Mutating a nanobody against serine 3-dehydrogenase

The target is serine 3-dehydrogenase from Bacteroidota, possibly a single domain of it: MKKAIIVGTTSGIGKGLAELLVEKQYQVGITGRRTERLEALTAQKPDFYISRTFDVTDTKETSDKLDALTAELGGLDLLIICSGTGDENNGLEFAVTISRQ

The starting nanobody, numbered sequentially along its chain, is: QVQLVESGGGLVQTGGSLRLSCAASGRTDDIDLMGWFRQAPGKEREFVSSITRSGSYTFYANSVKGRFTISRDNAKNTVYLQMNSLKAEDTAVYYCAAAEYWNRNRNSESLYDYWGQGTQVTVSS

Modelled complex:
Amino acid sequence: MKKAIIVGTTSGIGKGLAELLVEKQYQVGITGRRTERLEALTAQKPDFYISRTFDVTDTKETSDKLDALTAELGGLDLLIICSGTGDENNGLEFAVTISRQ
Amino acid sequence: QVQLVESGGGLVQTGGSLRLSCAASGRTDDIDLMGWFRQAPGKEREFVSSITRSGSYTFYANSVKGRFTISRDNAKNTVYLQMNSLKAEDTAVYYCAAAEYWNRNRNSESLYDYWGQGTQVTVSS
């Protein structure tokens, strides 16, 4: 079973990608700042999701937390970063970065 | 670096009630699941209950459903276990535990990296 991490899973795009990857039989590490939204995805499909709440804007801890989540998944085939710099209502650009392993 | 301190254990008669507390300190922002395990003499430690970071999801072992209620106060970083209708088989050391993530294995003690020292609960006739 392939393994993915999506950073920023609680955004509309991040959530949509997580759900698509689960549909494609990935195990998905989901992360972001909106704890309740991560909990809802994980509770709905606990066999496919591992969730961690953390803030990717703290770059000192981001690498360590992604490494830990990768270890809990048992590997990583796909990393997707869905990041933005503000509210969805502010018109800021939304970045999606995809990295295969 | 998370420290967990349990309180509220003691001696109580069958049918009685106790409330356990677990105060968390340190890097509590890293914790996504907290819960309780118990160990009776000569037995392995077993899952009792857990609660998610937001408090929106709670989980219970079958042996305690309907009698125990887990809750949390995020302002105090404290988790509570209200134990009602206590039975002799509930006698154990109760441990608070915390995990930085959760998945389907939320009832397994291997998920939890942080543990308290335990508090004794004794239920007598």

All structures and effects on binding here are computed, not measured, and reflect how a structure prediction model judges the interface.

Problem. What does T52E, in the nanobody's CDR2, do to the starting design?

Solution. Predicted affinity falls sharply. The original threonine lies against target E39 and hydrogen-bonds to it, whereas the variant cannot be placed reliably on the target. Glutamate probably brings a repelling charge to where a small hydroxyl group served the target's carboxylate.

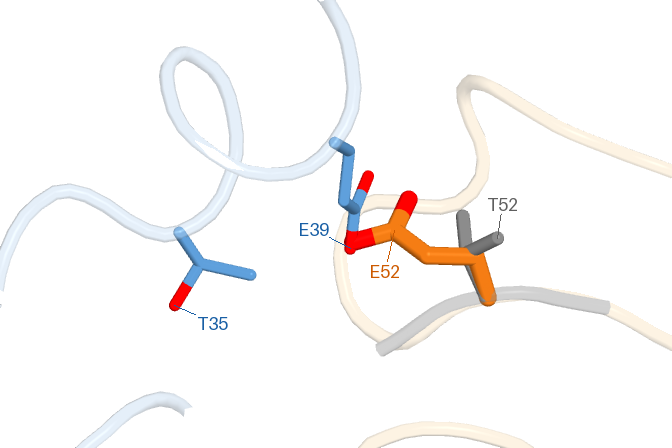
T52E is laid onto the earlier design's pose beside target T35 and E39, with the old side chain gray, the new one orange and target residues blue. Throughout, dashed lines are the polar contacts of just the one model drawn; only those that persist from model to model count as bonds in the text.

Problem. How does R53L, also in CDR2, compare with the starting design?

Solution. It brings a large fall in predicted affinity. The arginine rests against target T35 and T53, and its backbone hydrogen-bonds to target E39. With leucine, no dependable binding arrangement emerges. A long, positive side chain may suit this polar, acidic region better than a branched hydrocarbon.

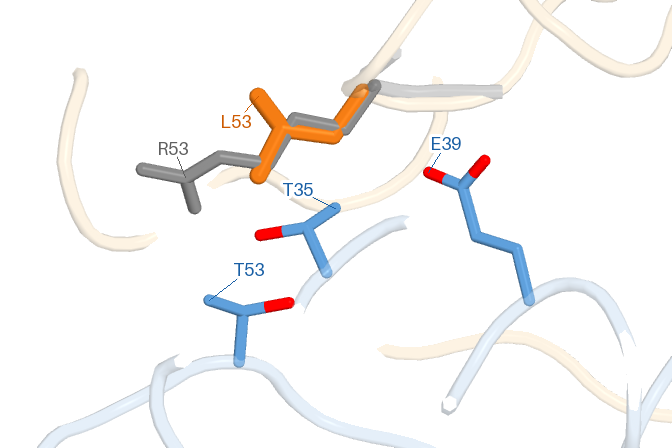
R53L is shown with target T35, E39 and T53.

Problem. What follows from D30N in CDR1?

Solution. Predicted affinity holds steady, and the starting design remains the running best. The aspartate forms a salt bridge with target K65 but sits near the like charge of target E61. Asparagine removes that repulsion and reaches K65 through a hydrogen bond instead. However, binder D29 now approaches target E61, and binder D32 and W102 lose some contacts, so gains and losses may cancel.

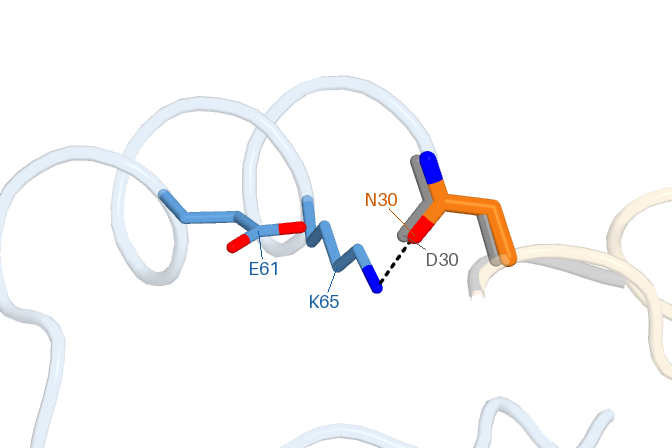
D30N appears beside target E61 and K65.

Problem. How does the design respond to N103L in CDR3?

Solution. Predicted affinity drops steeply. The asparagine leans on target I50, which might seem a natural partner for leucine, yet the variant has no trustworthy placement. Leucine may fit poorly into the space or backbone shape at this point in the loop.

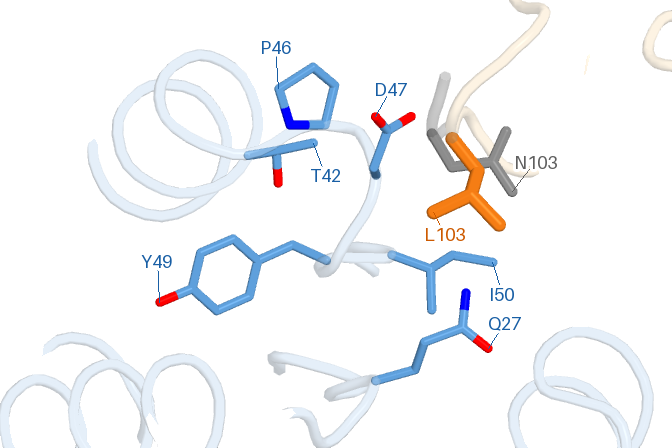
N103L is drawn among target Q27, T42, P46, D47, Y49 and I50.

Problem. What is the effect of Y57R in CDR2?

Solution. The variant's predicted affinity is far lower. Tyrosine covers E39, A40 and A43 on a target helix, and with arginine the complex becomes uncertain. The two alanines offer a shallow nonpolar surface that probably suits a flat ring better than a flexible, charged chain.

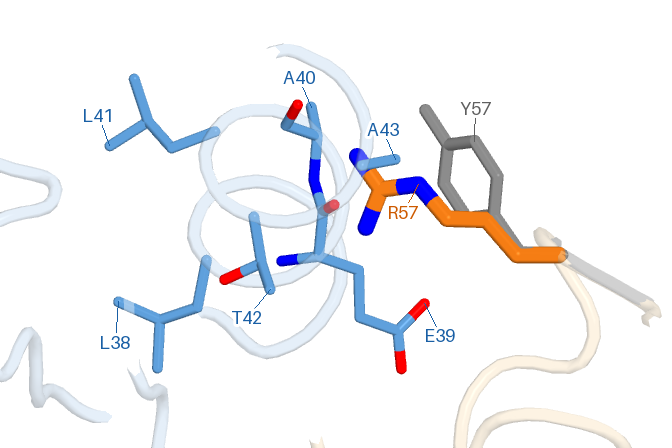
Y57R is laid onto the earlier design's pose next to target residues L38 through A43.

Problem. What happens with R104L in CDR3?

Solution. Predicted affinity rises, and this variant becomes the running best. Arginine makes a salt bridge with target D47 and a backbone hydrogen bond with target P46. Leucine gives up both but stays against the same two residues. Elsewhere, binder Y101 gains a hydrogen bond to target R52 and binder N103 gains one to target E72, although binder R27 nears the like charge of target K65. The benefit may come from the loop settling differently, since the contacts at 104 alone do not explain it.

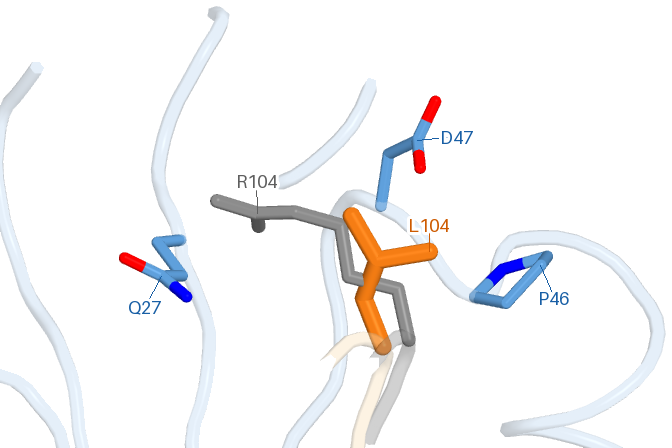
R104L is shown with target Q27, P46 and D47.

Problem. With R104L carried forward, what does S54A in CDR2 do?

Solution. Predicted affinity falls a long way. Serine touches target E36 and hydrogen-bonds to target E39 through both its backbone and its side chain. Alanine lacks only the hydroxyl, yet the nanobody no longer docks convincingly. That hydroxyl appears to be an important part of the hold on target E39.

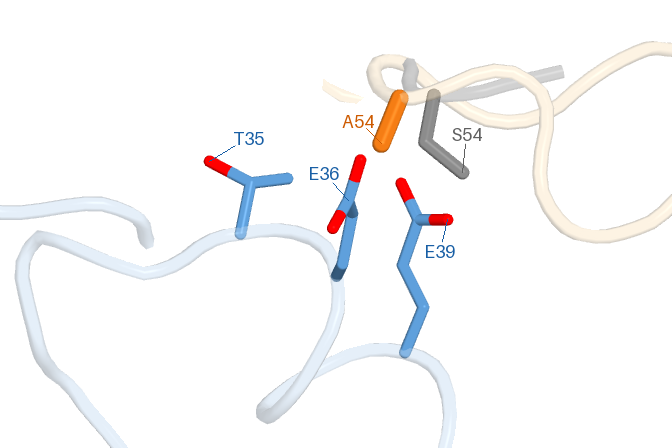
S54A appears with target T35, E36 and E39.

Problem. How does N103T in CDR3 fare against the running best?

Solution. Predicted affinity falls. Threonine keeps the contact with target I50 but loses asparagine's hydrogen bond to target E72. The lost bond need not be the cause, because threonine also branches close to the backbone and may restrict the shape of the loop.

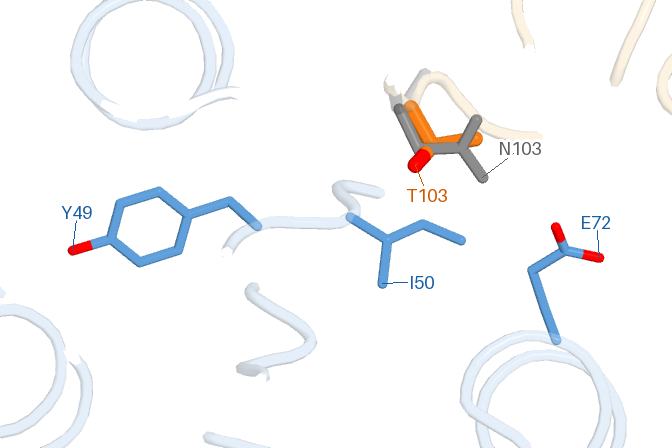
N103T is drawn beside target Y49, I50 and E72.

Problem. What does N103G do at the same position?

Solution. Predicted affinity rises, making R104L/N103G the running best. Glycine gives up the bond to target E72 and only grazes target T42, P46 and Y49. The gains belong to its neighbours: binder L104 forms backbone hydrogen bonds with target P46 and Y49, and binder W102 adds a hydrogen bond to target S51. Glycine's small size and backbone freedom probably let CDR3 lie closer along the target's strand.

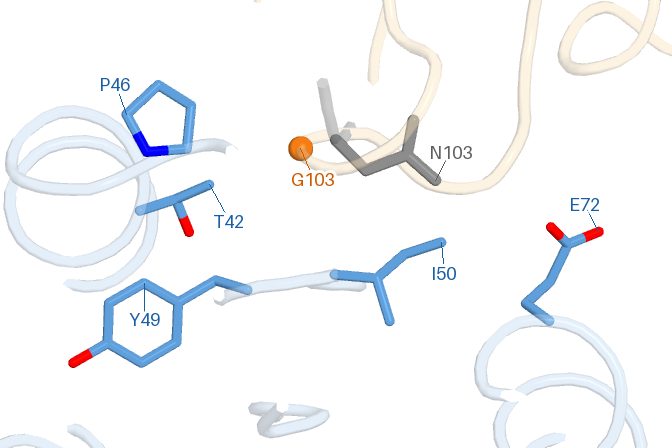
N103G is shown among target T42, P46, Y49, I50 and E72.

Problem. In this new background, what comes of G103L?

Solution. The fall in predicted affinity is large. Where glycine skims target T42, P46 and Y49, leucine leaves no reliable complex, just as it did when it replaced asparagine. Its bulk may keep the neighbouring backbone from reaching the target.

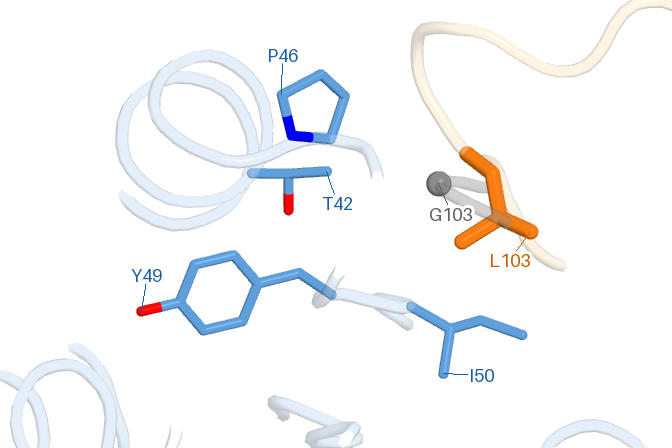
G103L appears with target T42, P46, Y49 and I50.

Problem. How does Y101M in CDR3 change the running best?

Solution. It raises predicted affinity and is kept, giving R104L/N103G/Y101M. Methionine touches the same target residues as tyrosine, namely I50, R52, A68, L69 and E72, without the hydrogen bond to R52. Binder N105 gains a hydrogen bond to target E72 and binder L111 settles against that residue, while binder W102 loses a hydrogen bond to target S51. A flexible, nonpolar chain may fit this largely hydrophobic patch between strand and helix better than a rigid ring.

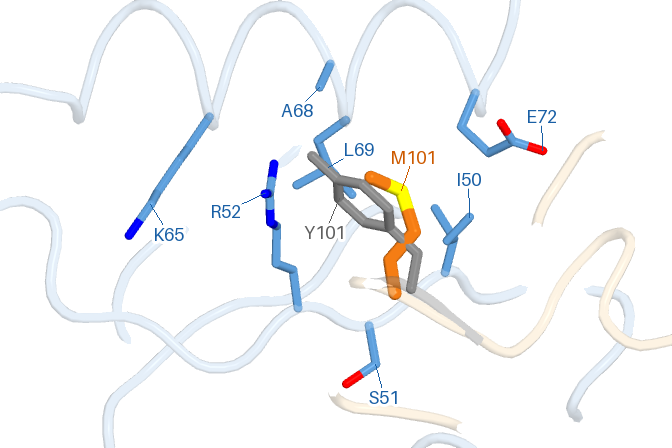
Y101M is drawn among target I50, S51, R52, K65, A68, L69 and E72.

Problem. What is the result of G103A in CDR3?

Solution. Predicted affinity falls sharply. The added methyl group presses on target I50, which glycine only brushes. Binder L104 shifts against target P46, losing its backbone hydrogen bond there and its contacts with target Q27 and D47. Since asparagine is tolerated better than this smaller residue seems to be, size is unlikely to be the whole story. The loop may need a backbone turn that glycine adopts easily and asparagine can manage.

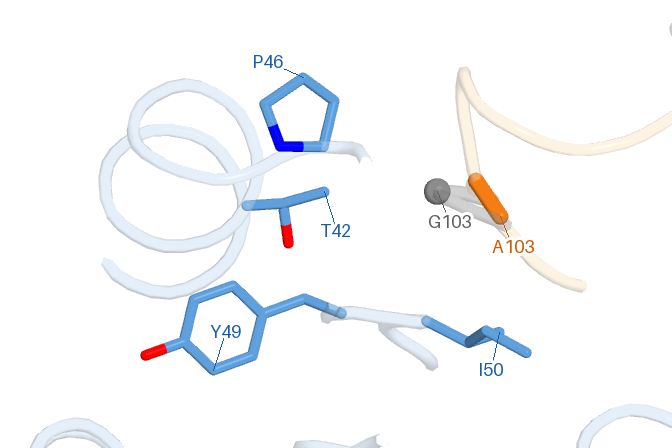
G103A is shown beside target T42, P46, Y49 and I50.

Problem. Where does Y57F in CDR2 leave the design?

Solution. Its predicted affinity is lower than that of the running best. Phenylalanine covers target E39, A40 and A43 just as tyrosine does, so the local contacts do not explain the fall. CDR3 does rearrange: binder L104 trades target D47 for F48 and L73, binder N105 loses its bond to target E72, and binder R106 leaves target P46. The tyrosine hydroxyl may help indirectly.

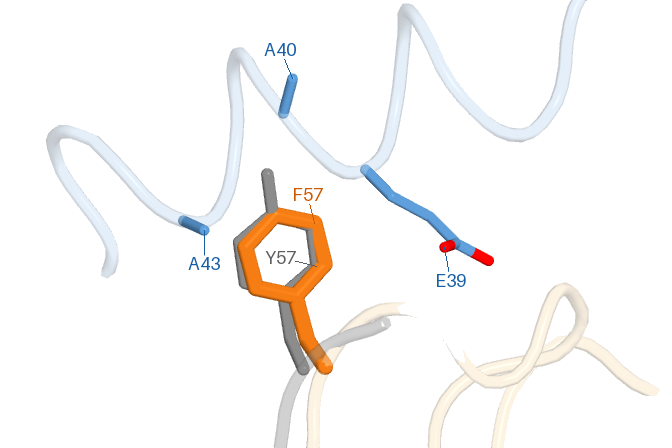
Y57F appears with target E39, A40 and A43.

Problem. What does R53K in CDR2 do?

Solution. Predicted affinity is essentially unchanged, and arginine stays. Lysine preserves both the contact with target T35 and the backbone hydrogen bond to target E39, and binder W102 regains a bond to target S51. Set beside the leucine result, this suggests that the position favors a long, positive side chain, with either kind serving.

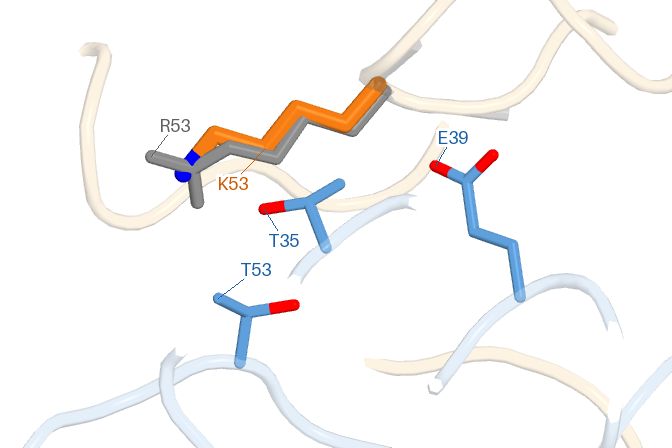
R53K is drawn with target T35, E39 and T53.

Problem. What does Y57R do in the R104L/N103G/Y101M background?

Solution. Predicted affinity again drops steeply. With the ring gone from target E39, A40 and A43, the nanobody's placement is unresolved. The CDR3 mutations do not appear to compensate, and neither does a positive charge near target E39.

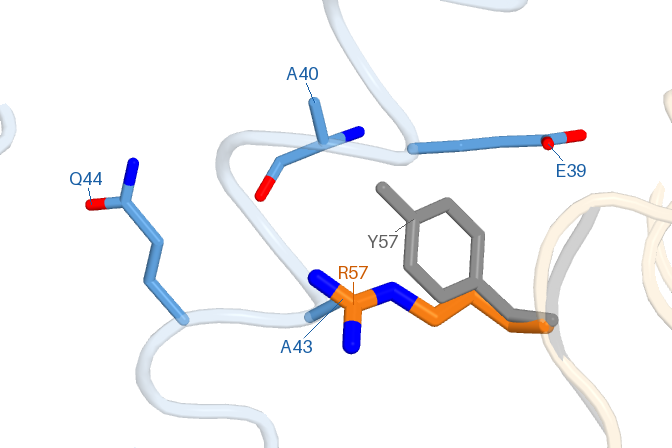
Y57R is laid onto the earlier design's pose beside target E39, A40, A43 and Q44.

Problem. How does L104Y in CDR3 compare with the running best?

Solution. Predicted affinity stays about level, so leucine is retained. Tyrosine keeps the contacts with target Q27, D47 and Y49 and the backbone bonds to target P46 and Y49. It also reaches target I50 and hydrogen-bonds to the backbone of target E72, while binder W102 gains bonds to target S51. These additions bring no clear predicted benefit, perhaps because the backbone pairing that both residues share matters more.

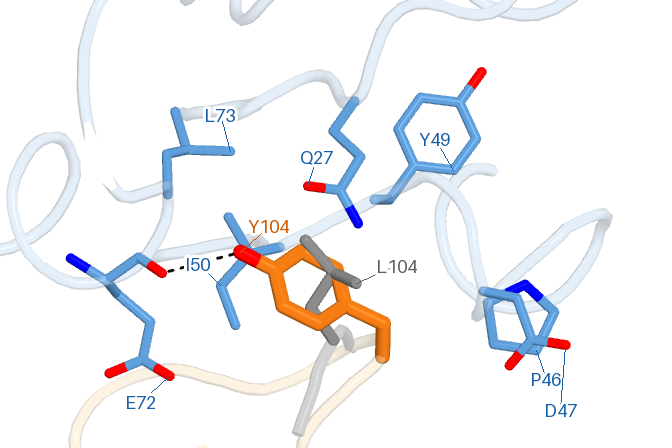
L104Y is shown among target Q27, P46, D47, Y49, I50, E72 and L73.

Problem. What follows from Y57G in CDR2?

Solution. Predicted affinity falls heavily. Glycine has no side chain to cover target E39, A40 and A43, and no credible docking results. Together with the arginine and phenylalanine variants, this suggests that an aromatic ring here helps anchor the nanobody.

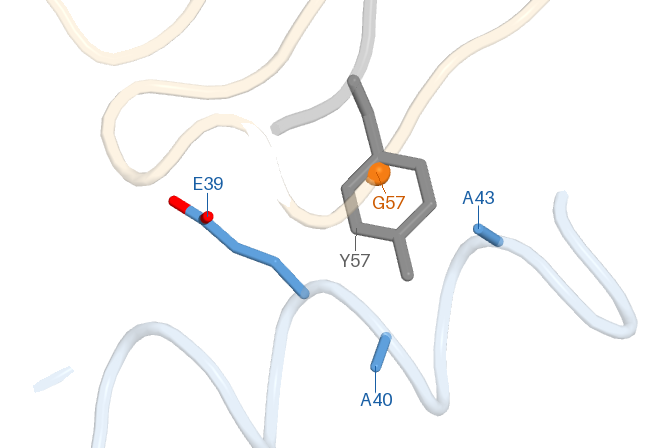
Y57G is laid onto the earlier design's pose with target E39, A40 and A43.

Problem. What is the effect of S108R in CDR3?

Solution. Predicted affinity shows no real change, and serine stays. Neither residue makes a lasting contact with the target, although binder W102 gains a hydrogen bond to target S51. The added charge probably sits too far from the target to matter.

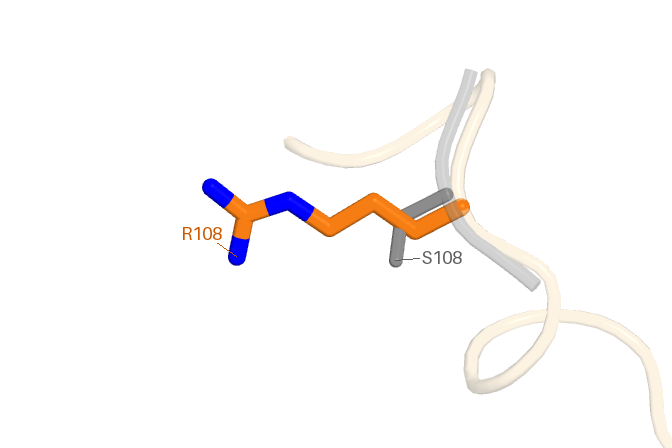
S108R is shown with no target residue close enough to be drawn.

The best design overall is R104L/N103G/Y101M, with a confidently modelled interface and a predicted affinity far above that of the start. Its sequence is: QVQLVESGGGLVQTGGSLRLSCAASGRTDDIDLMGWFRQAPGKEREFVSSITRSGSYTFYANSVKGRFTISRDNAKNTVYLQMNSLKAEDTAVYYCAAAEMWGLNRNSESLYDYWGQGTQVTVSS

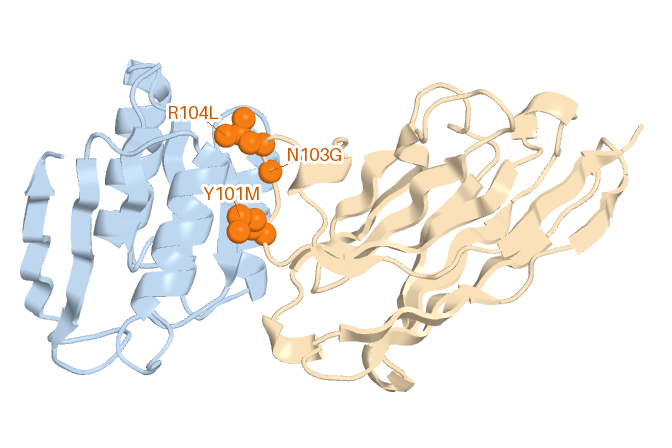
The final complex is shown with the target pale blue, the binder pale orange and the side chains that differ from the start as orange spheres.

Against this target, the predictions favor a CDR2 built around target E39. That means hydroxyl-bearing residues at binder positions 52 and 54, arginine or lysine at 53, and tyrosine at 57 to cover target A40 and A43. They disfavor glutamate at 52, leucine at 53, alanine at 54 and any loss of the ring at 57, where even phenylalanine falls short.

In CDR3, they favor flexible, nonpolar methionine at 101 against target I50, A68 and L69, glycine at 103, and leucine or tyrosine at 104, whose backbone pairs with target P46 and Y49. Alanine, threonine and leucine are to be avoided at 103, where leaving the loop free seems to count for more than adding a contact. Binder positions 30 and 108 tolerate the mutations tried.

The modelled interface also includes binder W102 against target E39, T42 and A43, hydrogen bonds from binder D32 to target T53 and from binder N105 to target E72, and salt bridges from binder R27, E100 and R106 to target E61, R52 and D47, respectively. None of these binder residues is mutated here, so their individual importance remains untested.